The target is a cyclophilin-like domain-containing protein from Bacteroidota, and the sequence here may be one domain of it. The binding site spans several strands, their connecting loops and the edges of helices.

Target sequence: MKIRIQQNKVRYRLSKSDVAQLAAEGYLEEKTTFPQGQLTYALQSLPDTDSLSASFENQQITIYIPESFAKTWPDNNVVGTDFHMPLNAGDSLYILVEKDFKCLDNDAEDQSDNYENPNQTC

The binder is a nanobody (VHH) of 117 residues, which starts as: DVQLVESGGGVVQPGGSLRLSCVASGYTGGIAEMGWYRQAPGKEREKVAHIIKNGFESYADSAKGRFTISRDESKNTVYLQMNSLRPEDTAAYYCRASGNKRHDDYWGQGTLVTVSS

Structure prediction before any mutation:
Amino acid sequence: MKIRIQQNKVRYRLSKSDVAQLAAEGYLEEKTTFPQGQLTYALQSLPDTDSLSASFENQQITIYIPESFAKTWPDNNVVGTDFHMPLNAGDSLYILVEKDFKCLDNDAEDQSDNYENPNQTC
Amino acid sequence: DVQLVESGGGVVQPGGSLRLSCVASGYTGGIAEMGWYRQAPGKEREKVAHIIKNGFESYADSAKGRFTISRDESKNTVYLQMNSLRPEDTAAYYCRASGNKRHDDYWGQGTLVTVSS
């Protein structure tokens, strides 16, 4: 599972096995170890929630995702789901959880910083 | 490893109020959300309200504007304030807690709410 944080946006990208683990177990995490501690980012399905939300506590980022979405996601063609989580003072956190698609058109040749696709992902 | 105990049910007149409490005990550090379900006789169990540990609240349409969920994190307690009660709110009310893993799903024994004129 990959994380991207840019400004007030958090994006998770899940491989096929990540999507399957989320559906089967309802939880997955990645850890990065530093000399002083660990940063964890996790994705957790919840049976009672209807939207994405996020928490940050104890050096862990957790995105919460509806179990209804997660259970059927391995078997459907839905790319992902997003939400603008309200914050204080009219601000929001944009949350995006999506499948990690391999691009067939060799954009990786040296174009990692030159992404001009108006339709988002390939 | 988690036990849930509901309290605060009873008999009230239409338009009345009740406050339900759910106390969680045991190994509670893995709980991500807590909430309330209800089941009237002969009906399916339905969600009423829930709260995530990040403070995000959600309500069923039947509860919006009348019920308020809240959490006292220091006491591992979730409350349901029920106002403007109606006869159709008569049900057994169950506390539910969900943890980090799919098998971390806990239910209380229920507390009975009866709204009758």

Numbering runs sequentially along each chain, with no antibody scheme. Every structure and binding outcome here is a computational prediction, and none comes from an assay.

The target presents an acidic loop, P47 to S51, beside hydrophobic surface formed by L46 and Y64. In the starting model, binder E33, Y37, K47, H50 and R96 surround target D48, while binder I52 rests against target L46 and Y64. Each design is made from the best so far, called the baseline, and compared with it.

## Design 1: S58E

For S58E, the predicted outcome is a gain of affinity. In CDR2, serine hardly reaches target D50. The longer glutamate hydrogen-bonds to target T49 and S51 and to the backbone of D50 and S51. These bonds seem to outweigh the cost of placing a negative charge near D50. S58E is carried forward.

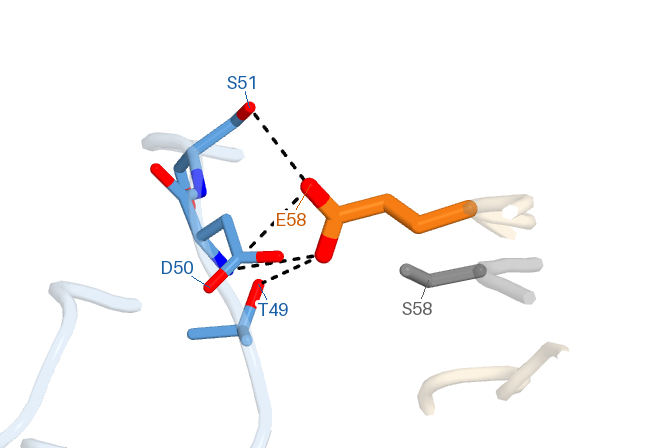
S58E beside target T49, D50 and S51, with the old side chain gray, the new one orange and target residues blue. Dashes in these pictures mark polar contacts in a single prediction; a bond that most other predictions lack is treated as absent in the text.

## Design 2: A32F, F56I, R102A

Introduced into the baseline, A32F, F56I and R102A produce a large loss in predicted binding. No reliable bound arrangement emerges. In the baseline, A32 in CDR1 grazes target Q44 and L46, F56 in CDR2 covers target S53, F83 and M85, and R102 in CDR3 meets target A24 and E25. Added bulk or lost contacts could each be responsible.

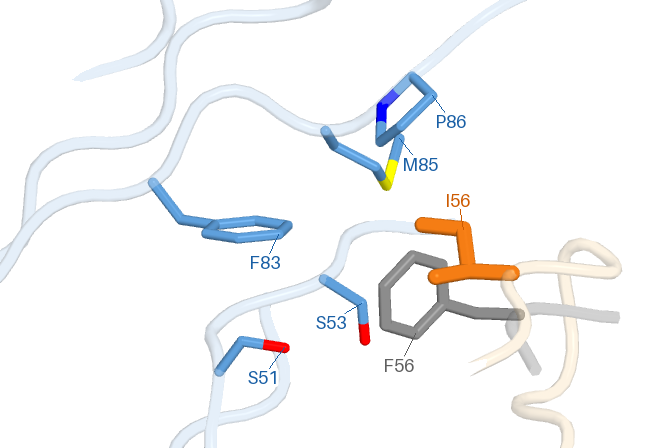
F56I near target S53, F83 and M85.

## Design 3: I52Y, N54A, R102H

If I had to sum up the prediction for I52Y, N54A and R102H, it'd be far worse. The binder cannot be placed with confidence. Tyrosine may crowd the space I52 fills against target L46 and Y64, while alanine lacks the amide with which N54 can hydrogen-bond to target S53 and A54. Neither CDR2 substitution can be separated from R102H.

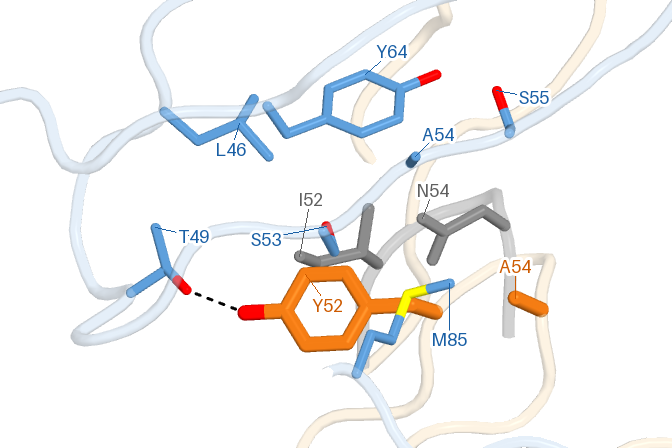
I52Y and N54A near target L46, S53, A54 and Y64.

## Design 4: R96G

For R96G, the predicted outcome is a large loss of affinity. This CDR3 arginine lies against target D48 and forms a salt bridge with it, and with glycine there is no convincing complex. Because the substitution comes alone, we can assign the effect to this position. Losing the charge pair is the likely cause, though glycine may also loosen the loop.

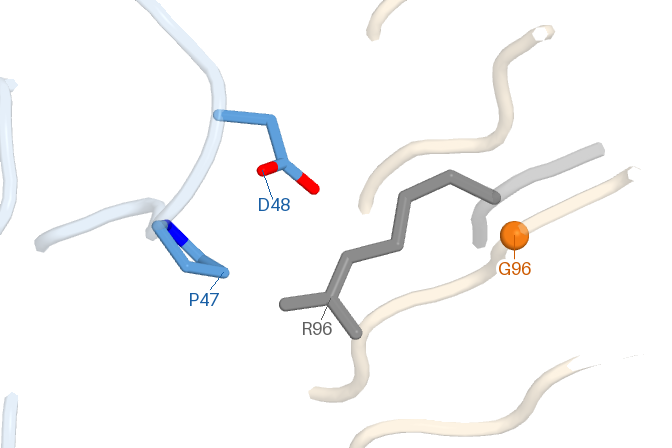
R96G beside target P47 and D48.

## Design 5: E33N, R96P

Added to the baseline, E33N and R96P weaken predicted binding. In CDR1, asparagine stays against target L46 but gives up glutamate's hydrogen bonds to the backbone of target D48 and T49. Proline only brushes D48. The missing salt bridge is again a plausible cause, and a new one between binder K53 and target E57 apparently does not compensate.

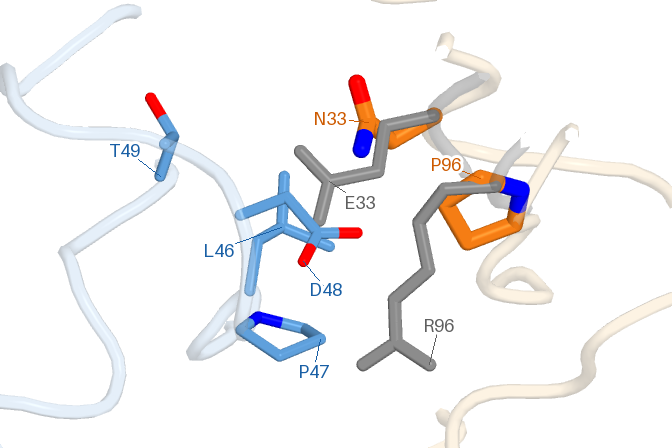
E33N and R96P beside target L46, P47, D48 and T49.

## Design 6: E58K, G99Y

My summary of the prediction for E58K and G99Y would be much worse. No dependable pose is found. Lysine might seem suited to an acidic loop, but it cannot accept hydrogen bonds as E58 can from target T49 to S51. G99 in CDR3 has no stable contact in this baseline, so tyrosine there could also hurt through bulk or loop shape.

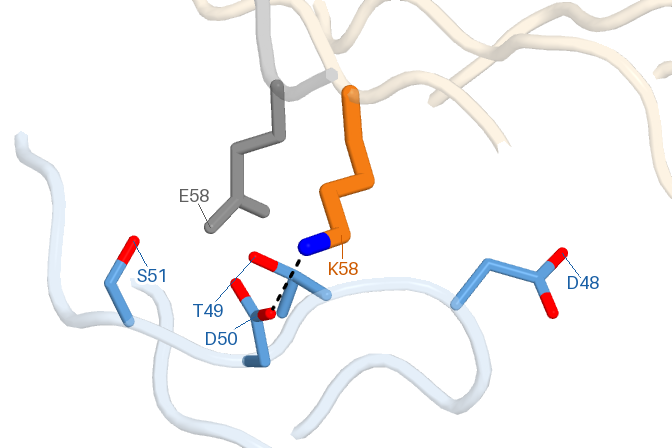
E58K beside target D48, T49, D50 and S51.

## Design 7: E33L, S98I, R102T

For E33L, S98I and R102T, the computed outcome is a gain of affinity. Leucine keeps contact with target L46 and removes a negative charge near D48, at the price of backbone hydrogen bonds. In CDR3, isoleucine trades serine's bond to target D48 for packing across L46 as well as P47. Threonine leaves target A24 and E25 and merely grazes Q44.

Binder K53 also gains a salt bridge with target E57. Better hydrophobic cover and less repulsion are a reasonable reading, but no substitution is isolated. All three join the baseline.

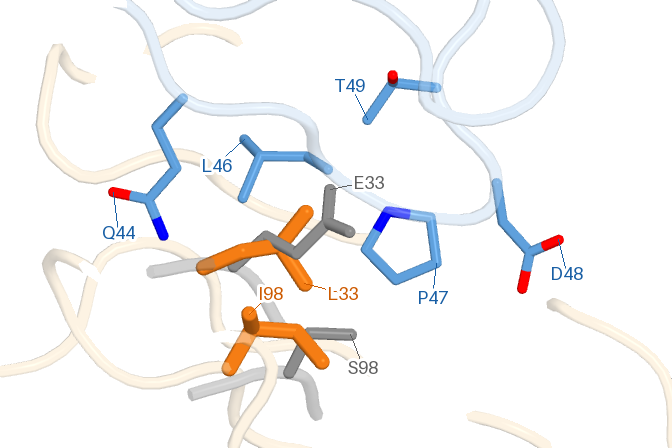
E33L and S98I around target L46, P47 and D48.

## Design 8: A32W, F56L

Introduced into the baseline, A32W and F56L cause a large drop in modelled binding. Where alanine hardly touches, tryptophan lies against target Q44 and Y64 and hydrogen-bonds to Q44. Leucine, however, loses the ring's packing against target S53 and F83, and binder I98 leaves target L46. New contacts at one position evidently need not improve the whole interface.

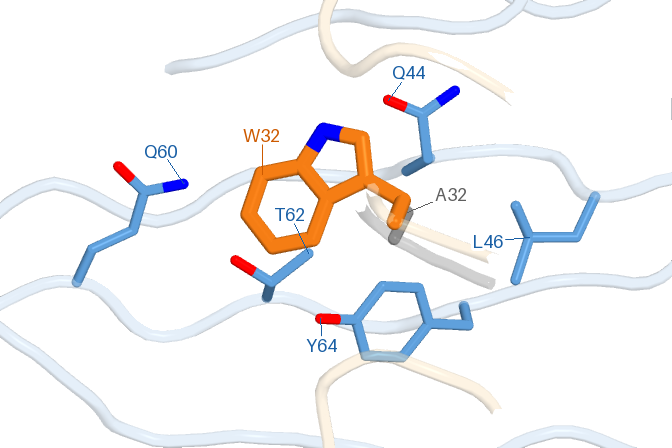
A32W near target Q44, L46 and Y64.

## Design 9: F56Y

If I had to sum up the predicted effect of F56Y in a word, it'd be neutral. The ring stays against target S53, gains a hydrogen bond to S51 and loses contact with F83. The exchange appears roughly even, and the baseline keeps phenylalanine.

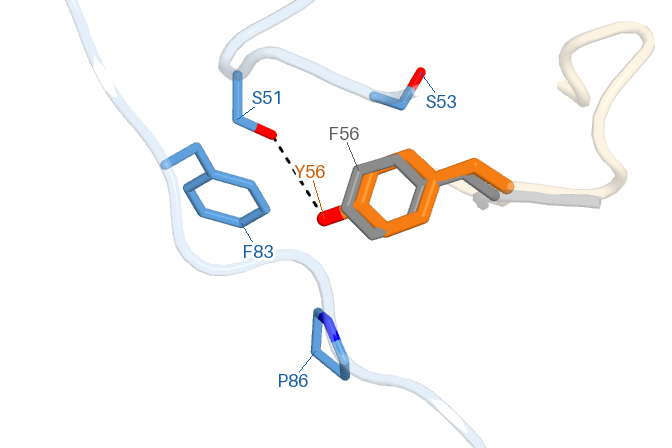
F56Y near target S51, S53, F83 and P86.

## Design 10: K101G

For K101G, the predicted outcome is essentially no change in affinity. This CDR3 lysine lies against target Y27 and pairs with E29, whereas glycine keeps only the backbone hydrogen bond to target Q44. Compare R96G: salt bridges can differ greatly in value, perhaps according to their exposure to water. The baseline keeps K101.

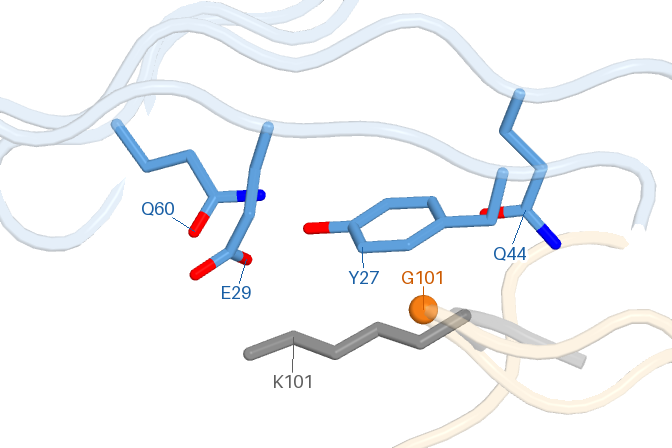
K101G near target Y27, E29 and Q44.

## Design 11: G99P

Placed in the baseline, G99P produces no net change in predicted binding. G99 now makes a backbone hydrogen bond to target Q44, and proline preserves it. The loop seems to tolerate a stiffer residue here, but the substitution is not kept.

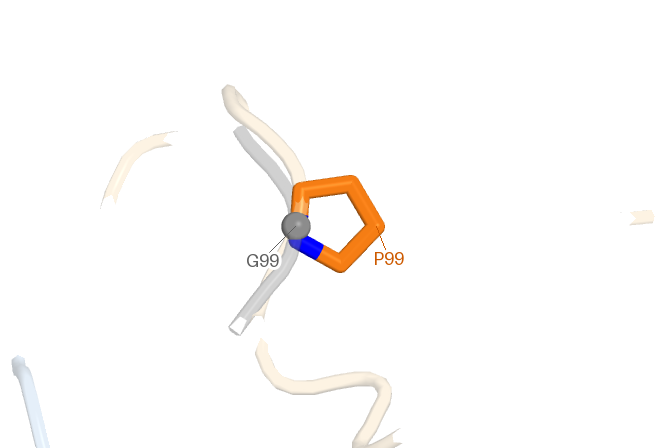
G99P, with no target residue close enough to be drawn.

## Design 12: E58T, R96K, G99S

In brief, I'd call the prediction for E58T, R96K and G99S far worse. Threonine loses glutamate's hold on target T49 and D50. Lysine keeps arginine's charge but forms no salt bridge with target D48, so charge alone seems insufficient. Serine retains the backbone bond to target Q44, which points suspicion at the other two.

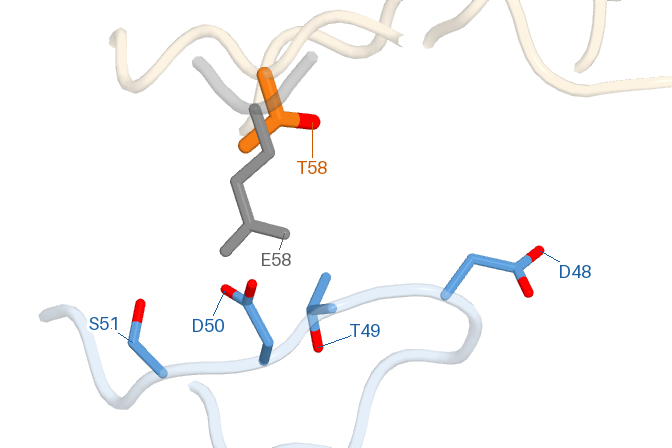
E58T beside target D48, T49, D50 and S51.

## Design 13: G55S, F56Y

For G55S with F56Y, the predicted outcome is a gain of affinity. Glycine has no lasting contact, whereas serine hydrogen-bonds to the backbone of target A54, and binder N54 releases its own bonds. Tyrosine extends the ring's contacts from target S53 and F83 to M85 and P86.

F56Y alone is neutral on this same baseline, so G55S makes the difference, although it may need tyrosine beside it. Both are carried forward.

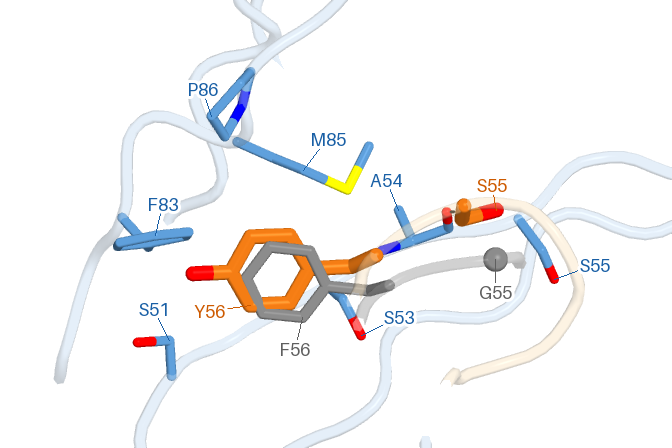
G55S and F56Y near target S53, A54, F83, M85 and P86.

## Design 14: L33W, I52F, I98A

Introduced together, L33W, I52F and I98A produce a large loss in predicted binding. No trustworthy complex results. All three baseline residues touch target L46, with I52 also reaching Y64 and I98 reaching P47. The aromatic rings may overfill this patch, while alanine may leave a gap.

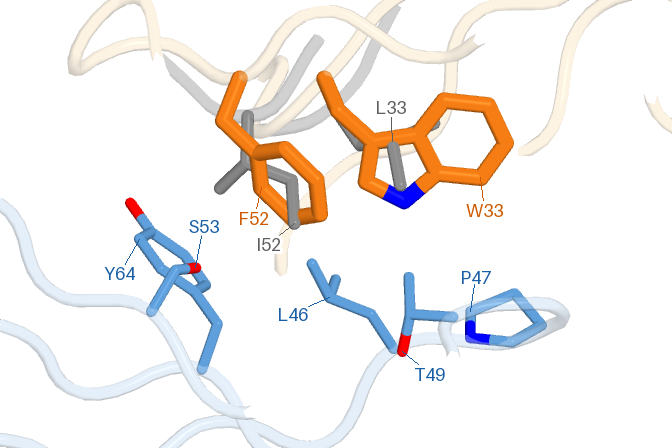
L33W and I52F near target L46, P47 and Y64.

## Design 15: S55K

My one word for the predicted effect of S55K would be worse. Lysine loses serine's bond to the backbone of target A54 and finds no steady partner, while binder Y56 slips off target P86. A long, charged side chain may fit this part of CDR2 poorly.

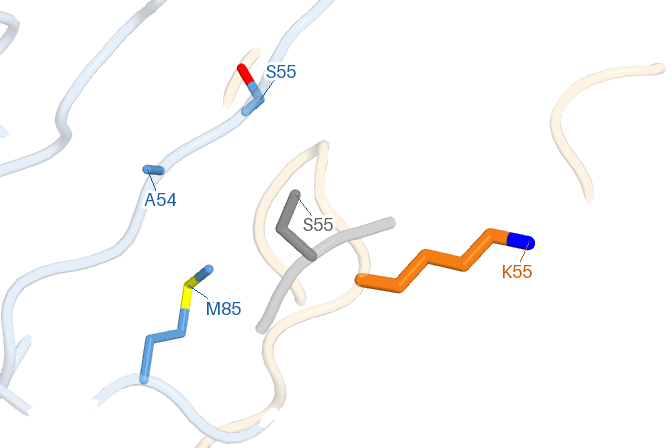
Binder S55K near target A54, S55 and M85.

## Design 16: K53G, K101G, H103R

For K53G, K101G and H103R, the expected outcome is about the same affinity. The glycines give up salt bridges to target E57 and E29, along with nearby packing. In CDR3, arginine loses histidine's bond to target E67 but bonds to the target backbone from A23 to E25. This, and a salt bridge between binder K47 and target D50, may offset the losses. None is kept.

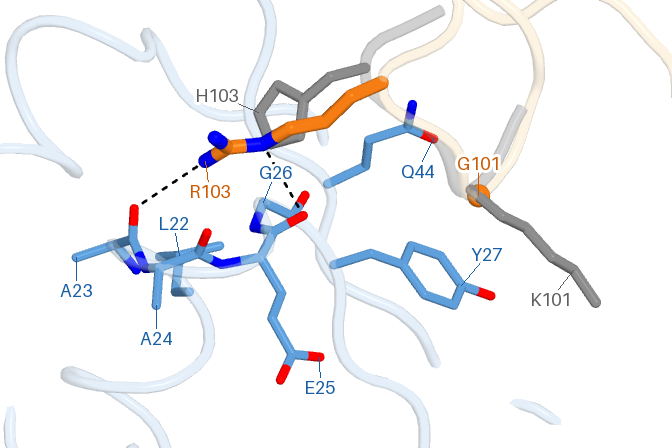
H103R and K101G near target A23, A24, E25, Y27 and Q44.

## Design 17: G30R, N54P, G99A

Added to the baseline, G30R, N54P and G99A produce no net change in computed binding. Position 30 in CDR1 has no steady contact either way, proline gains contact with target S55, and alanine keeps the backbone bond to target Q44. The contacts with target A54 and P86 disappear, as with S55K, so their loss alone does not explain that result. The baseline stands.

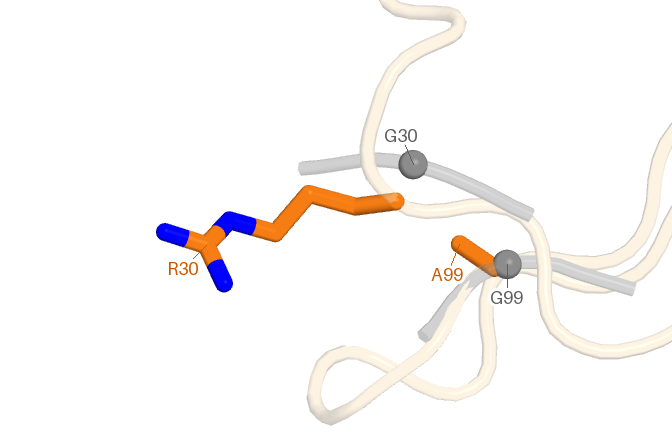
G99A and G30R, with no target residue close enough to be drawn.

## What the target favors

The best overall is design 13, which carries E33L, G55S, F56Y, S58E, S98I and R102T. It is predicted to bind far better than the start, with a confidently modelled interface.

Final sequence: DVQLVESGGGVVQPGGSLRLSCVASGYTGGIALMGWYRQAPGKEREKVAHIIKNSYEEYADSAKGRFTISRDESKNTVYLQMNSLRPEDTAAYYCRAIGNKTHDDYWGQGTLVTVSS

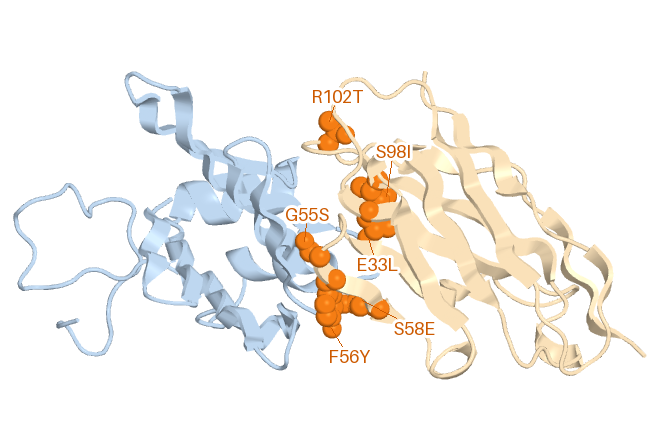
The final complex, with the target pale blue, the binder pale orange and side chains that differ from the start as orange spheres.

The predictions favor a binder that holds the target's acidic loop with well-placed polar groups: arginine at 96 paired with target D48, supported by framework Y37 and K47, and glutamate at 58 bonding to the loop backbone. Around target L46, P47 and Y64, they favor medium-sized aliphatic side chains at binder 33, 52 and 98. Serine at 55 with tyrosine at 56 suits the surface around target S53 and F83.

Binder 101 can lose its side chain, and 99 tolerates proline or alanine. The predictions argue against removing R96 or putting lysine at 55. Less certainly, since these substitutions come in groups, they disfavor replacing E58, losing the ring at 56, and putting large aromatics at 32, 33 or 52.